Designing a nanobody against a KTSC domain-containing protein

The target is a KTSC domain-containing protein from Pedobacter agri.

Target sequence: MKNYQLTITVGTDNRKFDLAEYMFHDGERCKYHVFENGILLAAFVPDHHNFLQLCKNPGHLDDDLVDLLADSLESHIPPIPKVI

Starting nanobody, numbered sequentially along the chain like the target: QVQLQESGGGLVQAGGSLRLSCAASGSVSRILATDWDRQAPGKQRELVATINRRGRIAYADSVKGRFTISRDNAKNTVYLQMNSLKPEDTAVYYCNALARIDDDSVEDYWGQGTQVTVSS

Computed backbone of the complex, before any changes:
């Protein structure tokens, strides 16, 4: 990945978020990073069924915004969970 | 920070049913997702079912239509109802929770496992 931008309605505001996926992380588990205006707000890790879960919250986002972001990102990264 | 205790395993005949429980204690409000995995002798650990805090649920194809995952938030317990059991369902079943440990990291927590044996 790949950087791309999302516009999401949060309450009455249309907010623009930048998504970056890190391909190589030294010990990092949080694969998807979400920025707003260049500021890291949150990072997500895919769980065992590839649903995104919040692993970093430097923007101190509440649960409702976290859920909205996770849902929106999953629609752009919809891998099917693998059974090993 | 999070402790998981599985129960409900045992010996059952093919076609029978069991319900597994995964009781969570400690920092349970930090749990993001709870999974059931299983591992049969000589096989790799397999993801069986998940339920997350948003209520999203997924199953392995091999158990769809026979197993149901559910959650009782009042008891901090996740259940796996296993119906129409087959000998190939024989395995140690493990509960796993993915939880936040602070604002910057997550950890997996595991139960001890509970044996399910399905006889023909």
């Amino acid at each position: 990945m790949k950087n791309y931008q999302l516009t999401i309605t949060v309450g009455t505001d249309n907010r623009k978020f930048d998504l970056a996926e890190y391909m190589f992380h030294d010990g990092e588990r949080c694969k998807y990073h979400v920025f707003e205006n260049g500021i890291l707000l949150a990072a997500f890790v895919p769980d065992h069924h590839n649903f995104l879960q919040l692993c970093k919250n430097p923007g101190h986002l509440d649960d409702d915004l976290v859920d909205l972001l996770a849902d929106s990102l999953e629609s752009h990264i919809p891998p099917i969970p693998k059974v090993i | 920070q999070v402790q998981l205790q599985e129960s409900g395993g045992g010996l059952v005949q093919a076609g029978g049913s069991l319900r597994l429980s995964c009781a969570a204690s400690g920092s349970v409000s930090r749990i993001l997702a709870t999974d059931w995995d299983r591992q049969a002798p000589g096989k790799q650990r397999e993801l069986v079912a998940t339920i997350n805090r948003r209520g999203r649920i997924a199953y392995a194809d091999s158990v769809k239509g026979r197993f149901t995952i559910s959650r009782d938030n009042a008891k901090n317990t996740v259940y796996l109802q296993m119906n129409s059991l087959k000998p190939e369902d024989t395995a140690v079943y493990y509960c796993n929770a993915l939880a936040r440990i602070d604002d910057d990291s997550v950890e997996d927590y595991w139960g001890q496992g509970t044996q399910v044996t399905v006889s023909s």

All structures and binding effects described here are computed predictions, and none has been measured.

What happens with R to L at position 56, in the binder's CDR2, together with D to Y at position 108, in CDR3? Predicted affinity decreases, and the starting design remains the running best. R56 lies against the target's F51 and forms salt bridges with D71 and E74 on a target helix, while D108 only grazes the target's H48. The variant cannot be placed reliably, so its contacts are unknown, and neither replacement can be blamed individually.

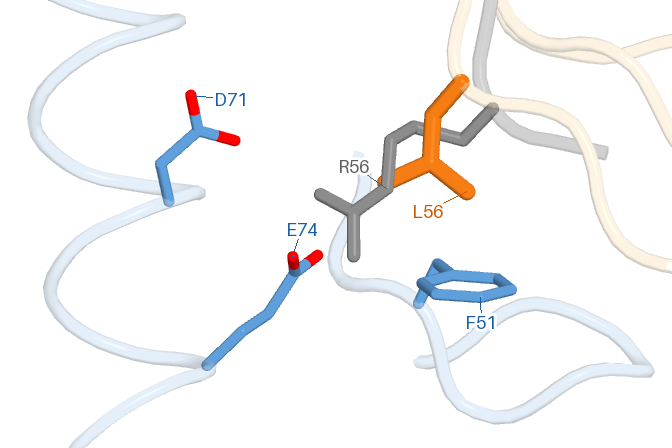
R to L at position 56 is shown near the target's F51, D71 and E74, with the old side chain gray, the new one orange and target residues blue. In every panel, a dashed line is a polar contact in that particular model; some don't hold up in repeat predictions, and the text doesn't count them.

What about D to W at position 108 on its own? This trial scores below the running best. The original aspartate has little contact with the target's H48, and the model settles on no clear pose with tryptophan. A large aromatic ring may be a poor substitute for a small acid beside this polar loop.

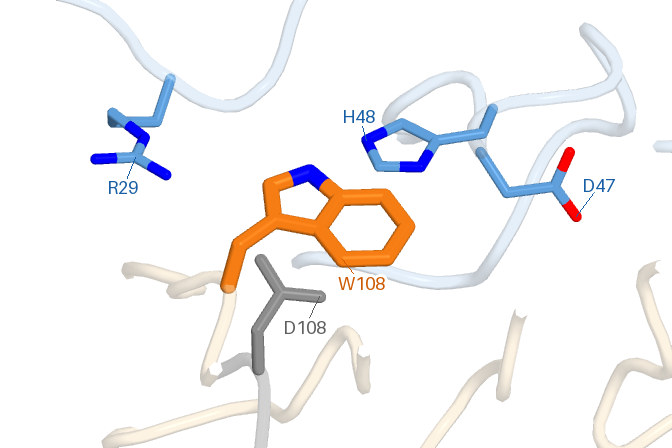
D to W at position 108 is shown with the target's R29, D47 and H48.

How does the binder respond to R to L at position 54, in CDR2, with S to V at position 105, in CDR3? The pair is predicted to destabilize the complex. R54 pairs with the target's D71 and E74, whereas S105 makes no lasting contact. The variant's placement is uncertain. Leucine cannot form salt bridges, which makes position 54 a suspect, but this trial does not separate the two replacements.

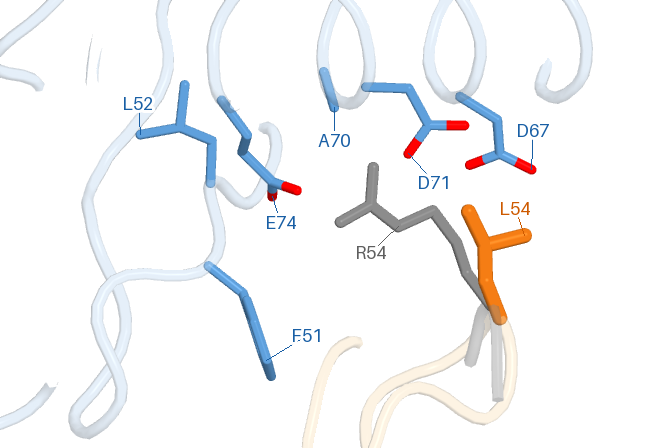
R to L at position 54 is laid onto the earlier design's pose, near the target's F51, D67, D71 and E74.

What comes of R to A at position 100 and D to Q at position 108, both in CDR3? Together they are predicted to be harmful. R100 has no regular partner on the target, D108 merely brushes the target's H48, and no dependable pose emerges for the variant. The contacts do not explain the result, although every variant that replaces D108 has so far done worse.

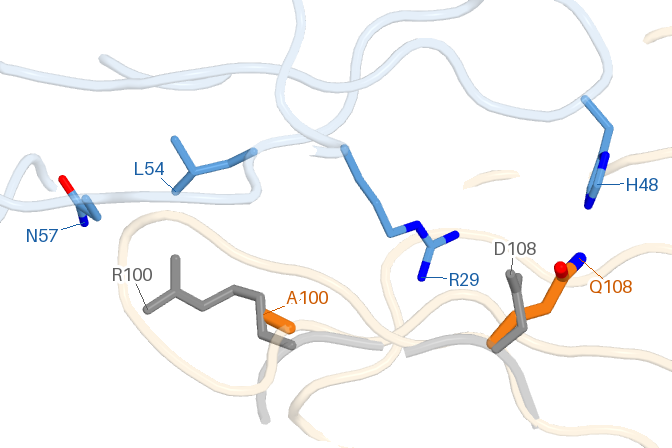
R to A at position 100 and D to Q at position 108 are laid onto the earlier design's pose, with the target's R29, H48, L54 and N57.

What does a charge reversal do, with R to E at position 56? Predicted affinity is about unchanged, and the replacement is not kept. Glutamate still rests on the target's F51, but its negative charge now sits near D71 and E74, where arginine makes salt bridges. Such a mild response suggests that position 56 does not need a positive charge. The contact with F51, which both side chains share, may matter more.

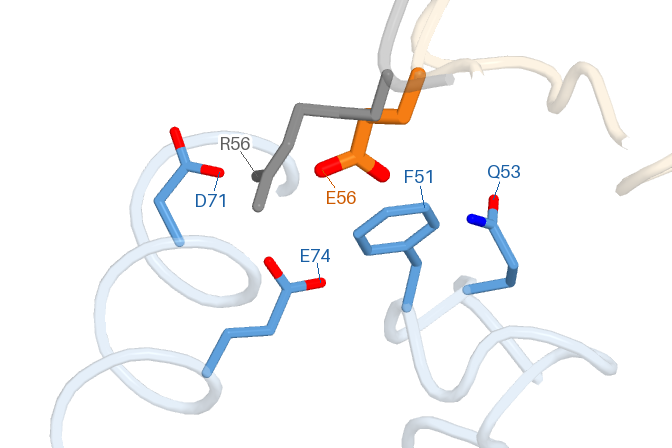
R to E at position 56 is shown with the target's F51, Q53, D71 and E74.

How does L to H at position 32, in CDR1, fare? The modelled interface deteriorates. L32 leans on Q53 in a target strand, and with histidine the binder has no well-defined position. A branched, nonpolar side chain may fit this spot better than a flat, polar ring.

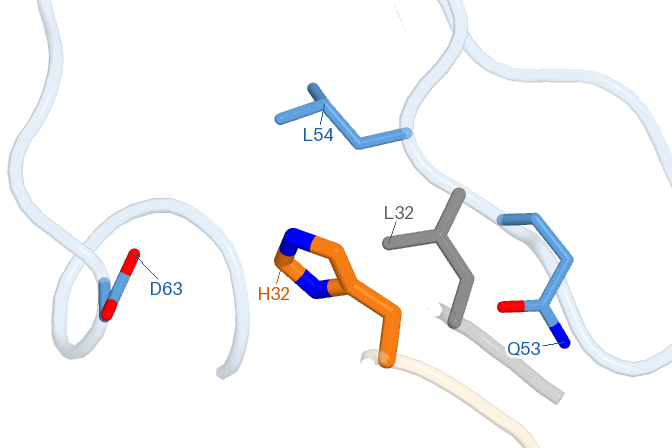
L to H at position 32 is shown with the target's Q53, L54 and D63.

Does S to G at position 105 make a difference? It scores about level with the running best and is set aside. The serine has no consistent contact with the target, so removing its side chain may cost little. The variant's pose is uncertain, however, which limits what can be read into the tie.

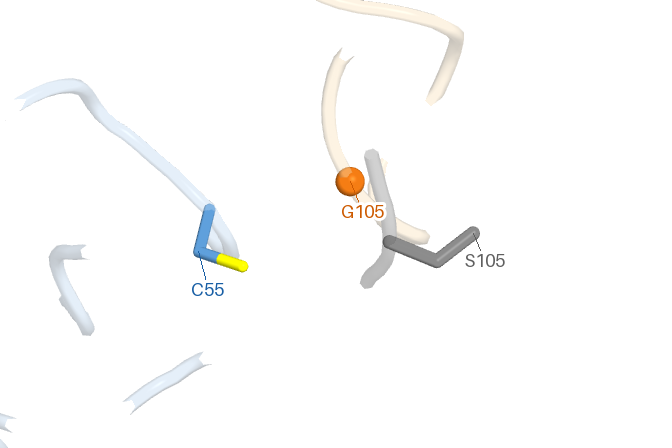
S to G at position 105 is shown with the target's C55.

What is the effect of I to V at position 57, in CDR2? It is predicted to be harmless but no improvement, so isoleucine stays. Both side chains only skim the target's F51. Elsewhere, the binder's D35 and N96 gain hydrogen bonds to the target's H48, and its D104 meets the target's K56, without any overall gain.

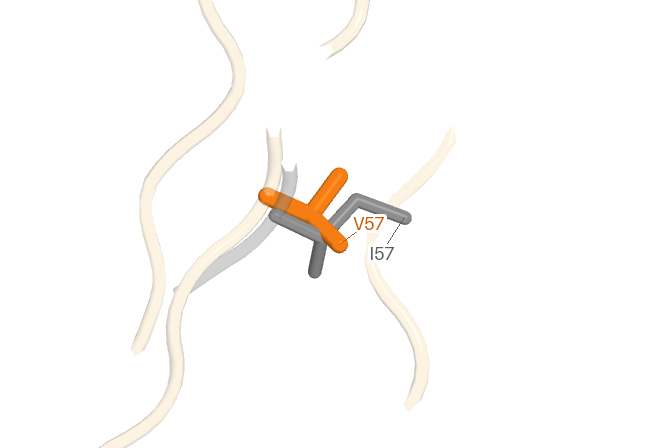
I to V at position 57 is shown, with no target residue close enough to draw.

What happens when R to L at position 54 is made alone? Predicted affinity falls. Leucine lacks the charge that lets R54 pair with the target's D71 and E74, and the variant again has no reliable pose. This replacement is therefore enough to do harm without a change at position 105, plausibly because a nonpolar side chain is ill suited to an acidic helix face.

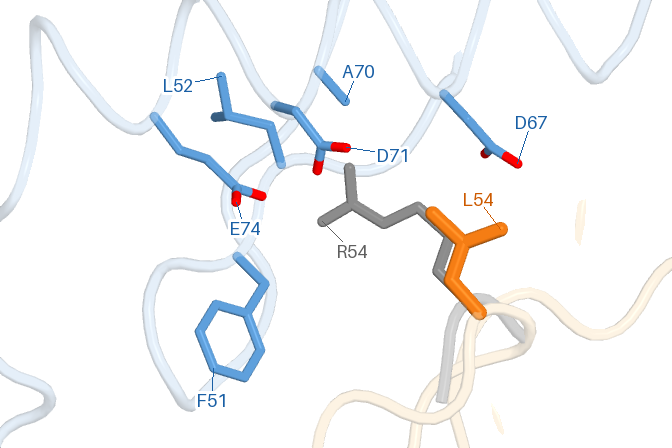
R to L at position 54 is laid onto the earlier design's pose, beside the target's L52, D67, A70, D71 and E74.

What follows from R to P at position 53, in CDR2? Predicted affinity increases, and this design becomes the running best. Neither arginine nor proline holds a contact with the target, so the effect appears indirect, perhaps through proline restricting the loop's backbone. The binder's L32 gains contact with the target's C55, and its A33 with the target's Q53.

There are apparent costs too. The binder's R54 loses its salt bridges to D71 and E74, its R56 leaves F51, and its D35 approaches the like-charged D47 of the target. The contacts alone do not explain the gain, and they show that a design can advance without those R54 salt bridges.

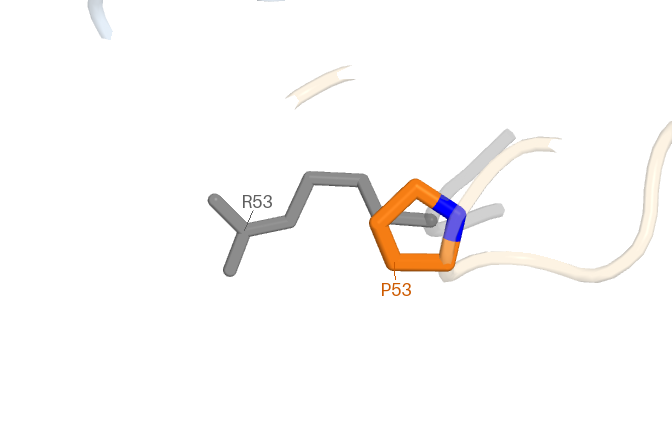
R to P at position 53 is shown with the old binder laid onto the new pose and no target residue near enough to draw.

With proline carried forward, what does D to T at position 102, in CDR3, do? Predicted affinity holds roughly steady, and the running best is unchanged. Neither side chain engages the target consistently, which fits a position where the charge has little bearing on the interface.

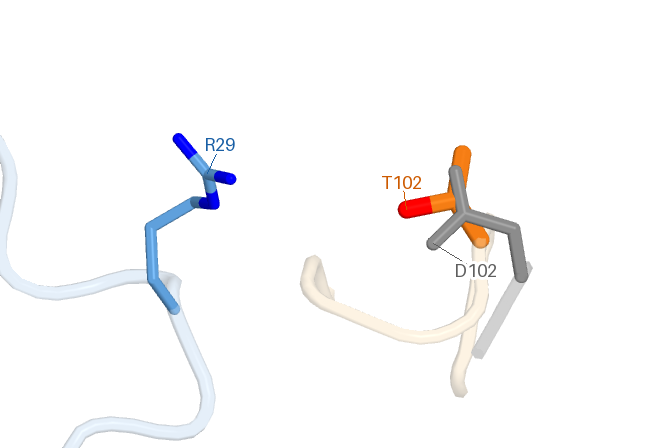
D to T at position 102 is shown with the target's R29.

And N to T at position 96, at the base of CDR3? This replacement is predicted to destabilize the complex. N96 sits against the target's H48, while the threonine variant cannot be positioned with confidence. Threonine is shorter and branches next to the backbone, so it may fail to reach the histidine as asparagine's amide does.

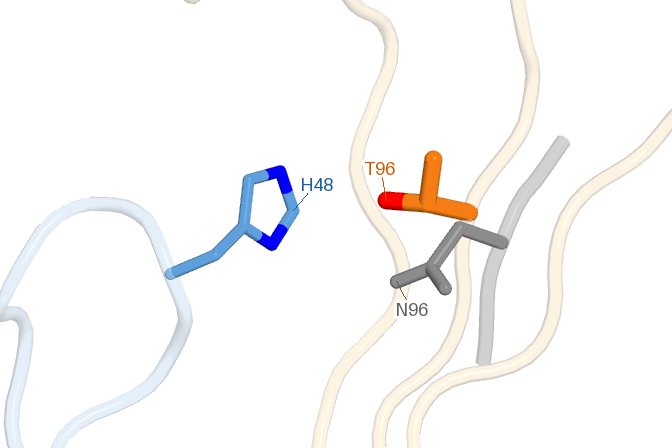
N to T at position 96 is shown with the target's H48.

What results from R to H at position 56 combined with R to Q at position 100? The modelled interface improves, and both replacements join P53 in the running best. Beforehand, R56 touches the target's D67 and forms salt bridges with D71 and E74. H56 instead lies against F51, a reasonable partner for its ring. R100 hardly reaches the target's C55, whereas Q100 rests on it and hydrogen bonds to its backbone.

The pose also shifts. The binder's A33 moves from the target's Q53 to D47, its T50 gains a hydrogen bond to H49, and its N52 gains one to D47. Its L32 leaves C55, and its D35 no longer crowds the negative charge of D47. Any of this could contribute, and neither replacement can take the credit alone.

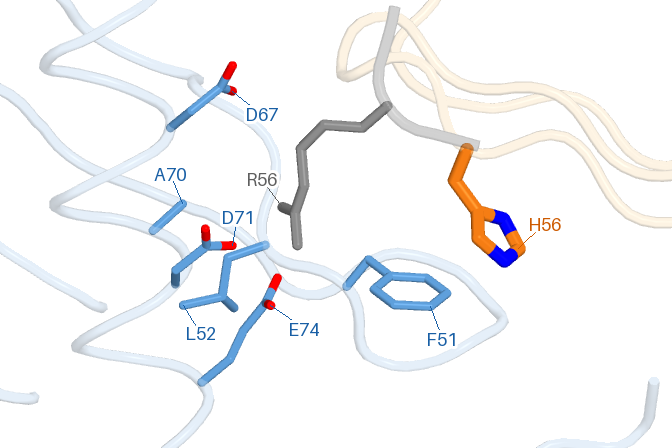
R to H at position 56 is shown with the target's F51, D67, D71 and E74.

On this new footing, how does D to F at position 104, in CDR3, perform? It scores below the running best. Aspartate makes glancing contact with the target's C55, and phenylalanine makes equally slight contact with the target's E28. The ring seems to find no pocket, which could leave a hydrophobic group exposed for no return.

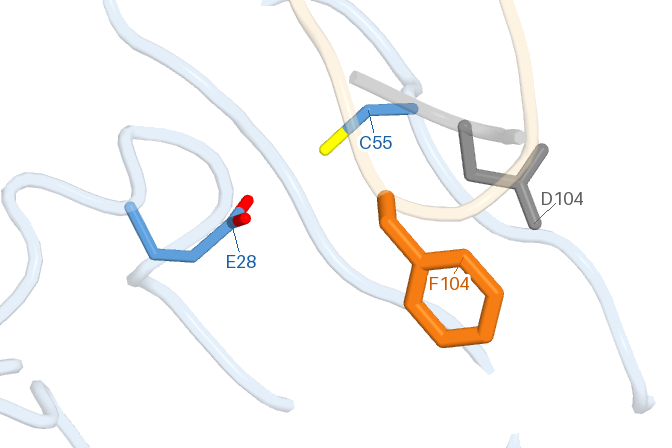
D to F at position 104 is shown with the target's E28 and C55.

What about A to F at position 58, at the end of CDR2? The replacement is predicted to be harmful. Alanine only just reaches the target's I84, while phenylalanine settles against the target's F51. Across the interface, though, the binder's L98 loses contact with the target's H48. The added bulk may disturb how the binder sits, outweighing the new aromatic contact.

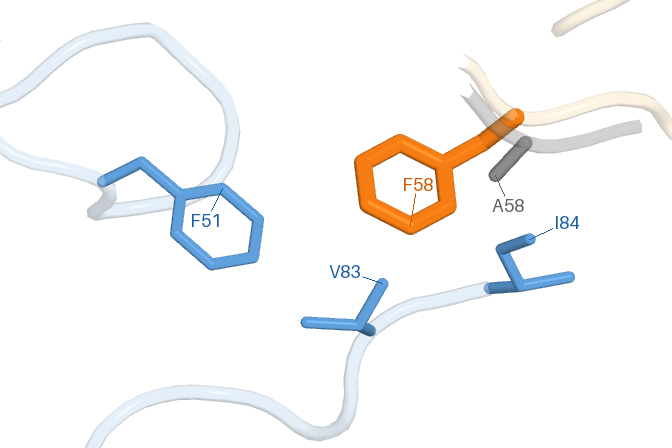
A to F at position 58 is shown with the target's F51, V83 and I84.

Does it matter if an acid becomes an amide, with D to N at position 35, in CDR1? Predicted affinity decreases. D35 hydrogen bonds to the target's H48 and H49 and lies against H49, whereas N35 simply touches H48. The pose shifts, and the binder's D37 takes up hydrogen bonds to both histidines. Its T50 loses hold of H49, and its A33 slides from the target's D47 back to Q53. That another aspartate steps in suggests this histidine pair favors a carboxylate, better supplied from position 35.

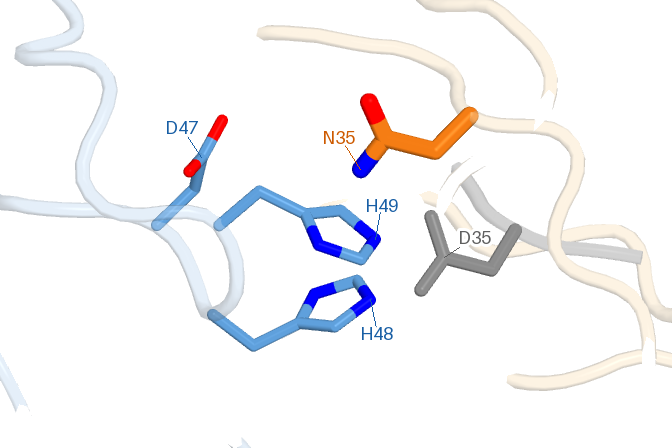
D to N at position 35 is shown with the target's D47, H48 and H49.

What does P to R at position 53 do, restoring the original residue? It is predicted to stabilize the complex, giving a new running best that retains H56 and Q100. Proline and arginine both only graze the target's Q53, and the binder's L98 trades contact with the target's H48 for V45. These small differences do not clearly account for the gain. Proline is favored alongside R56 and R100, and arginine alongside H56 and Q100, so the preference here seems to depend on the rest of the binder.

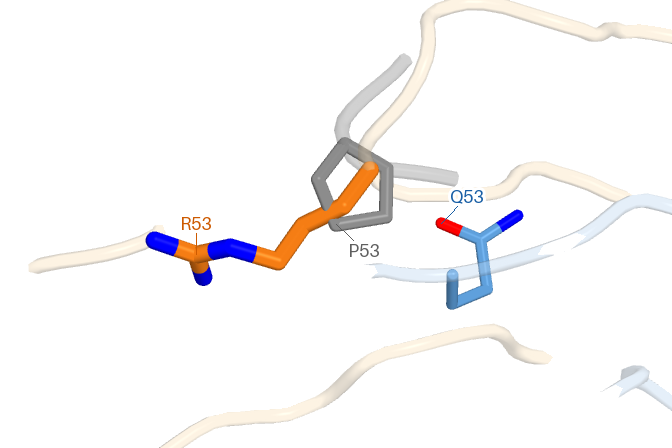
P to R at position 53 is shown with the target's Q53.

How does L to Y at position 98, in CDR3, turn out? The modelled interface deteriorates sharply. Leucine fits against the target's V45 and D47, and tyrosine keeps those contacts while also reaching H48. Its neighbors suffer, however. The binder's N96 loses its hydrogen bond to H48, its V106 leaves V45, and its framework residue L47 parts from H49. The larger ring probably crowds a region that leucine already fills well.

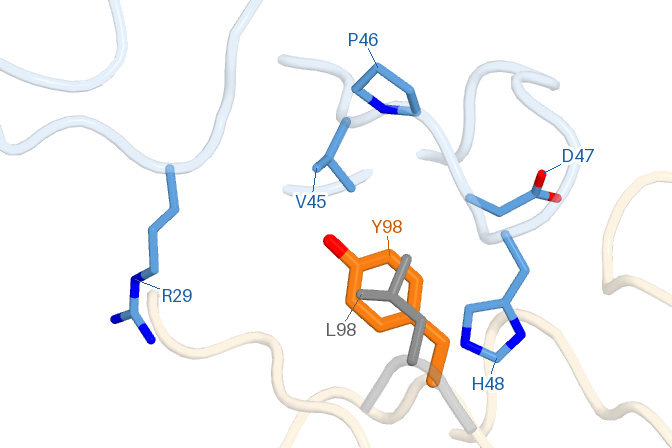
L to Y at position 98 is shown with the target's R29, V45, P46, D47 and H48.

What happens with R to I at position 54 plus L to N at position 98? Predicted affinity drops steeply, and neither is kept. In the running best, R54 forms salt bridges with the target's D67, D71 and E74, hydrogen bonds to the backbone of L52, and lies along Q53 and A70. L98 covers the target's V45 and D47. The variant has no trustworthy pose. Isoleucine cannot supply arginine's polar interactions, and asparagine is a poor match for a valine, but their shares in the loss cannot be separated.

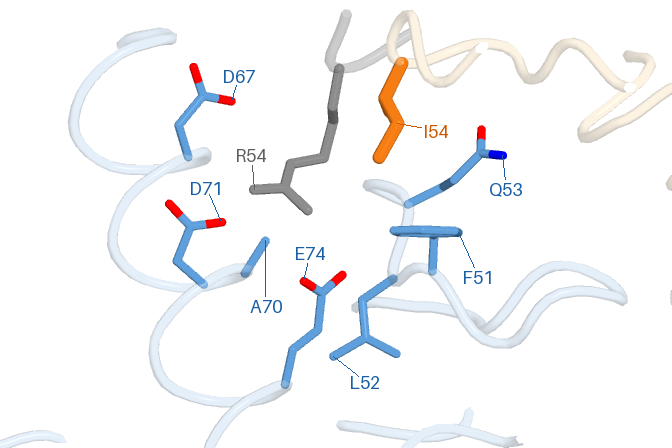
R to I at position 54 is shown with the target's L52, Q53, D67, A70, D71 and E74.

The best design overall differs from the start by R to H at position 56 and R to Q at position 100. It scores far above the starting nanobody, and its predicted interface carries moderate confidence.

Final sequence: QVQLQESGGGLVQAGGSLRLSCAASGSVSRILATDWDRQAPGKQRELVATINRRGHIAYADSVKGRFTISRDNAKNTVYLQMNSLKPEDTAVYYCNALAQIDDDSVEDYWGQGTQVTVSS

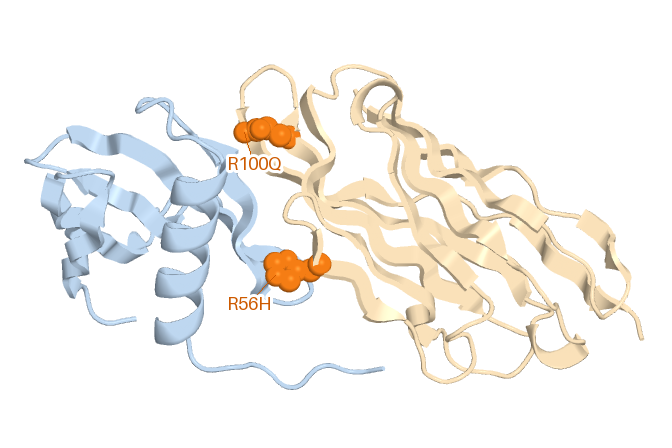
The whole final complex is shown with the target pale blue, the binder pale orange and the side chains that differ from the start as orange spheres.

For this target, the predictions favor arginine at binder position 54, facing the acidic helix that carries D67, D71 and E74. Around the target's H48 and H49 they favor small polar and acidic side chains, namely the binder's D35, T50, N96 and D108, with framework L47 resting on H49. In the final model, D108 also forms a salt bridge with the target's R29.

Along the target's strands, the predictions favor moderately sized nonpolar residues, with the binder's L98 and V106 against V45 and its L32 against Q53. The binder's A33 and N52 meet the target's D47, and its R30 hydrogen bonds to the backbone of L54. H56 against F51 and Q100 at the backbone of C55 are favored as a pair, and arginine is preferred at position 53 once they are present.

The predictions argue against large aromatic side chains at binder positions 58, 98, 104 and 108, a nonpolar residue at 54, histidine at 32, threonine at 96 and removal of the charge at 35. Positions 57, 102 and, less certainly, 105 tolerate the modest replacements tried, but show no predicted benefit from them.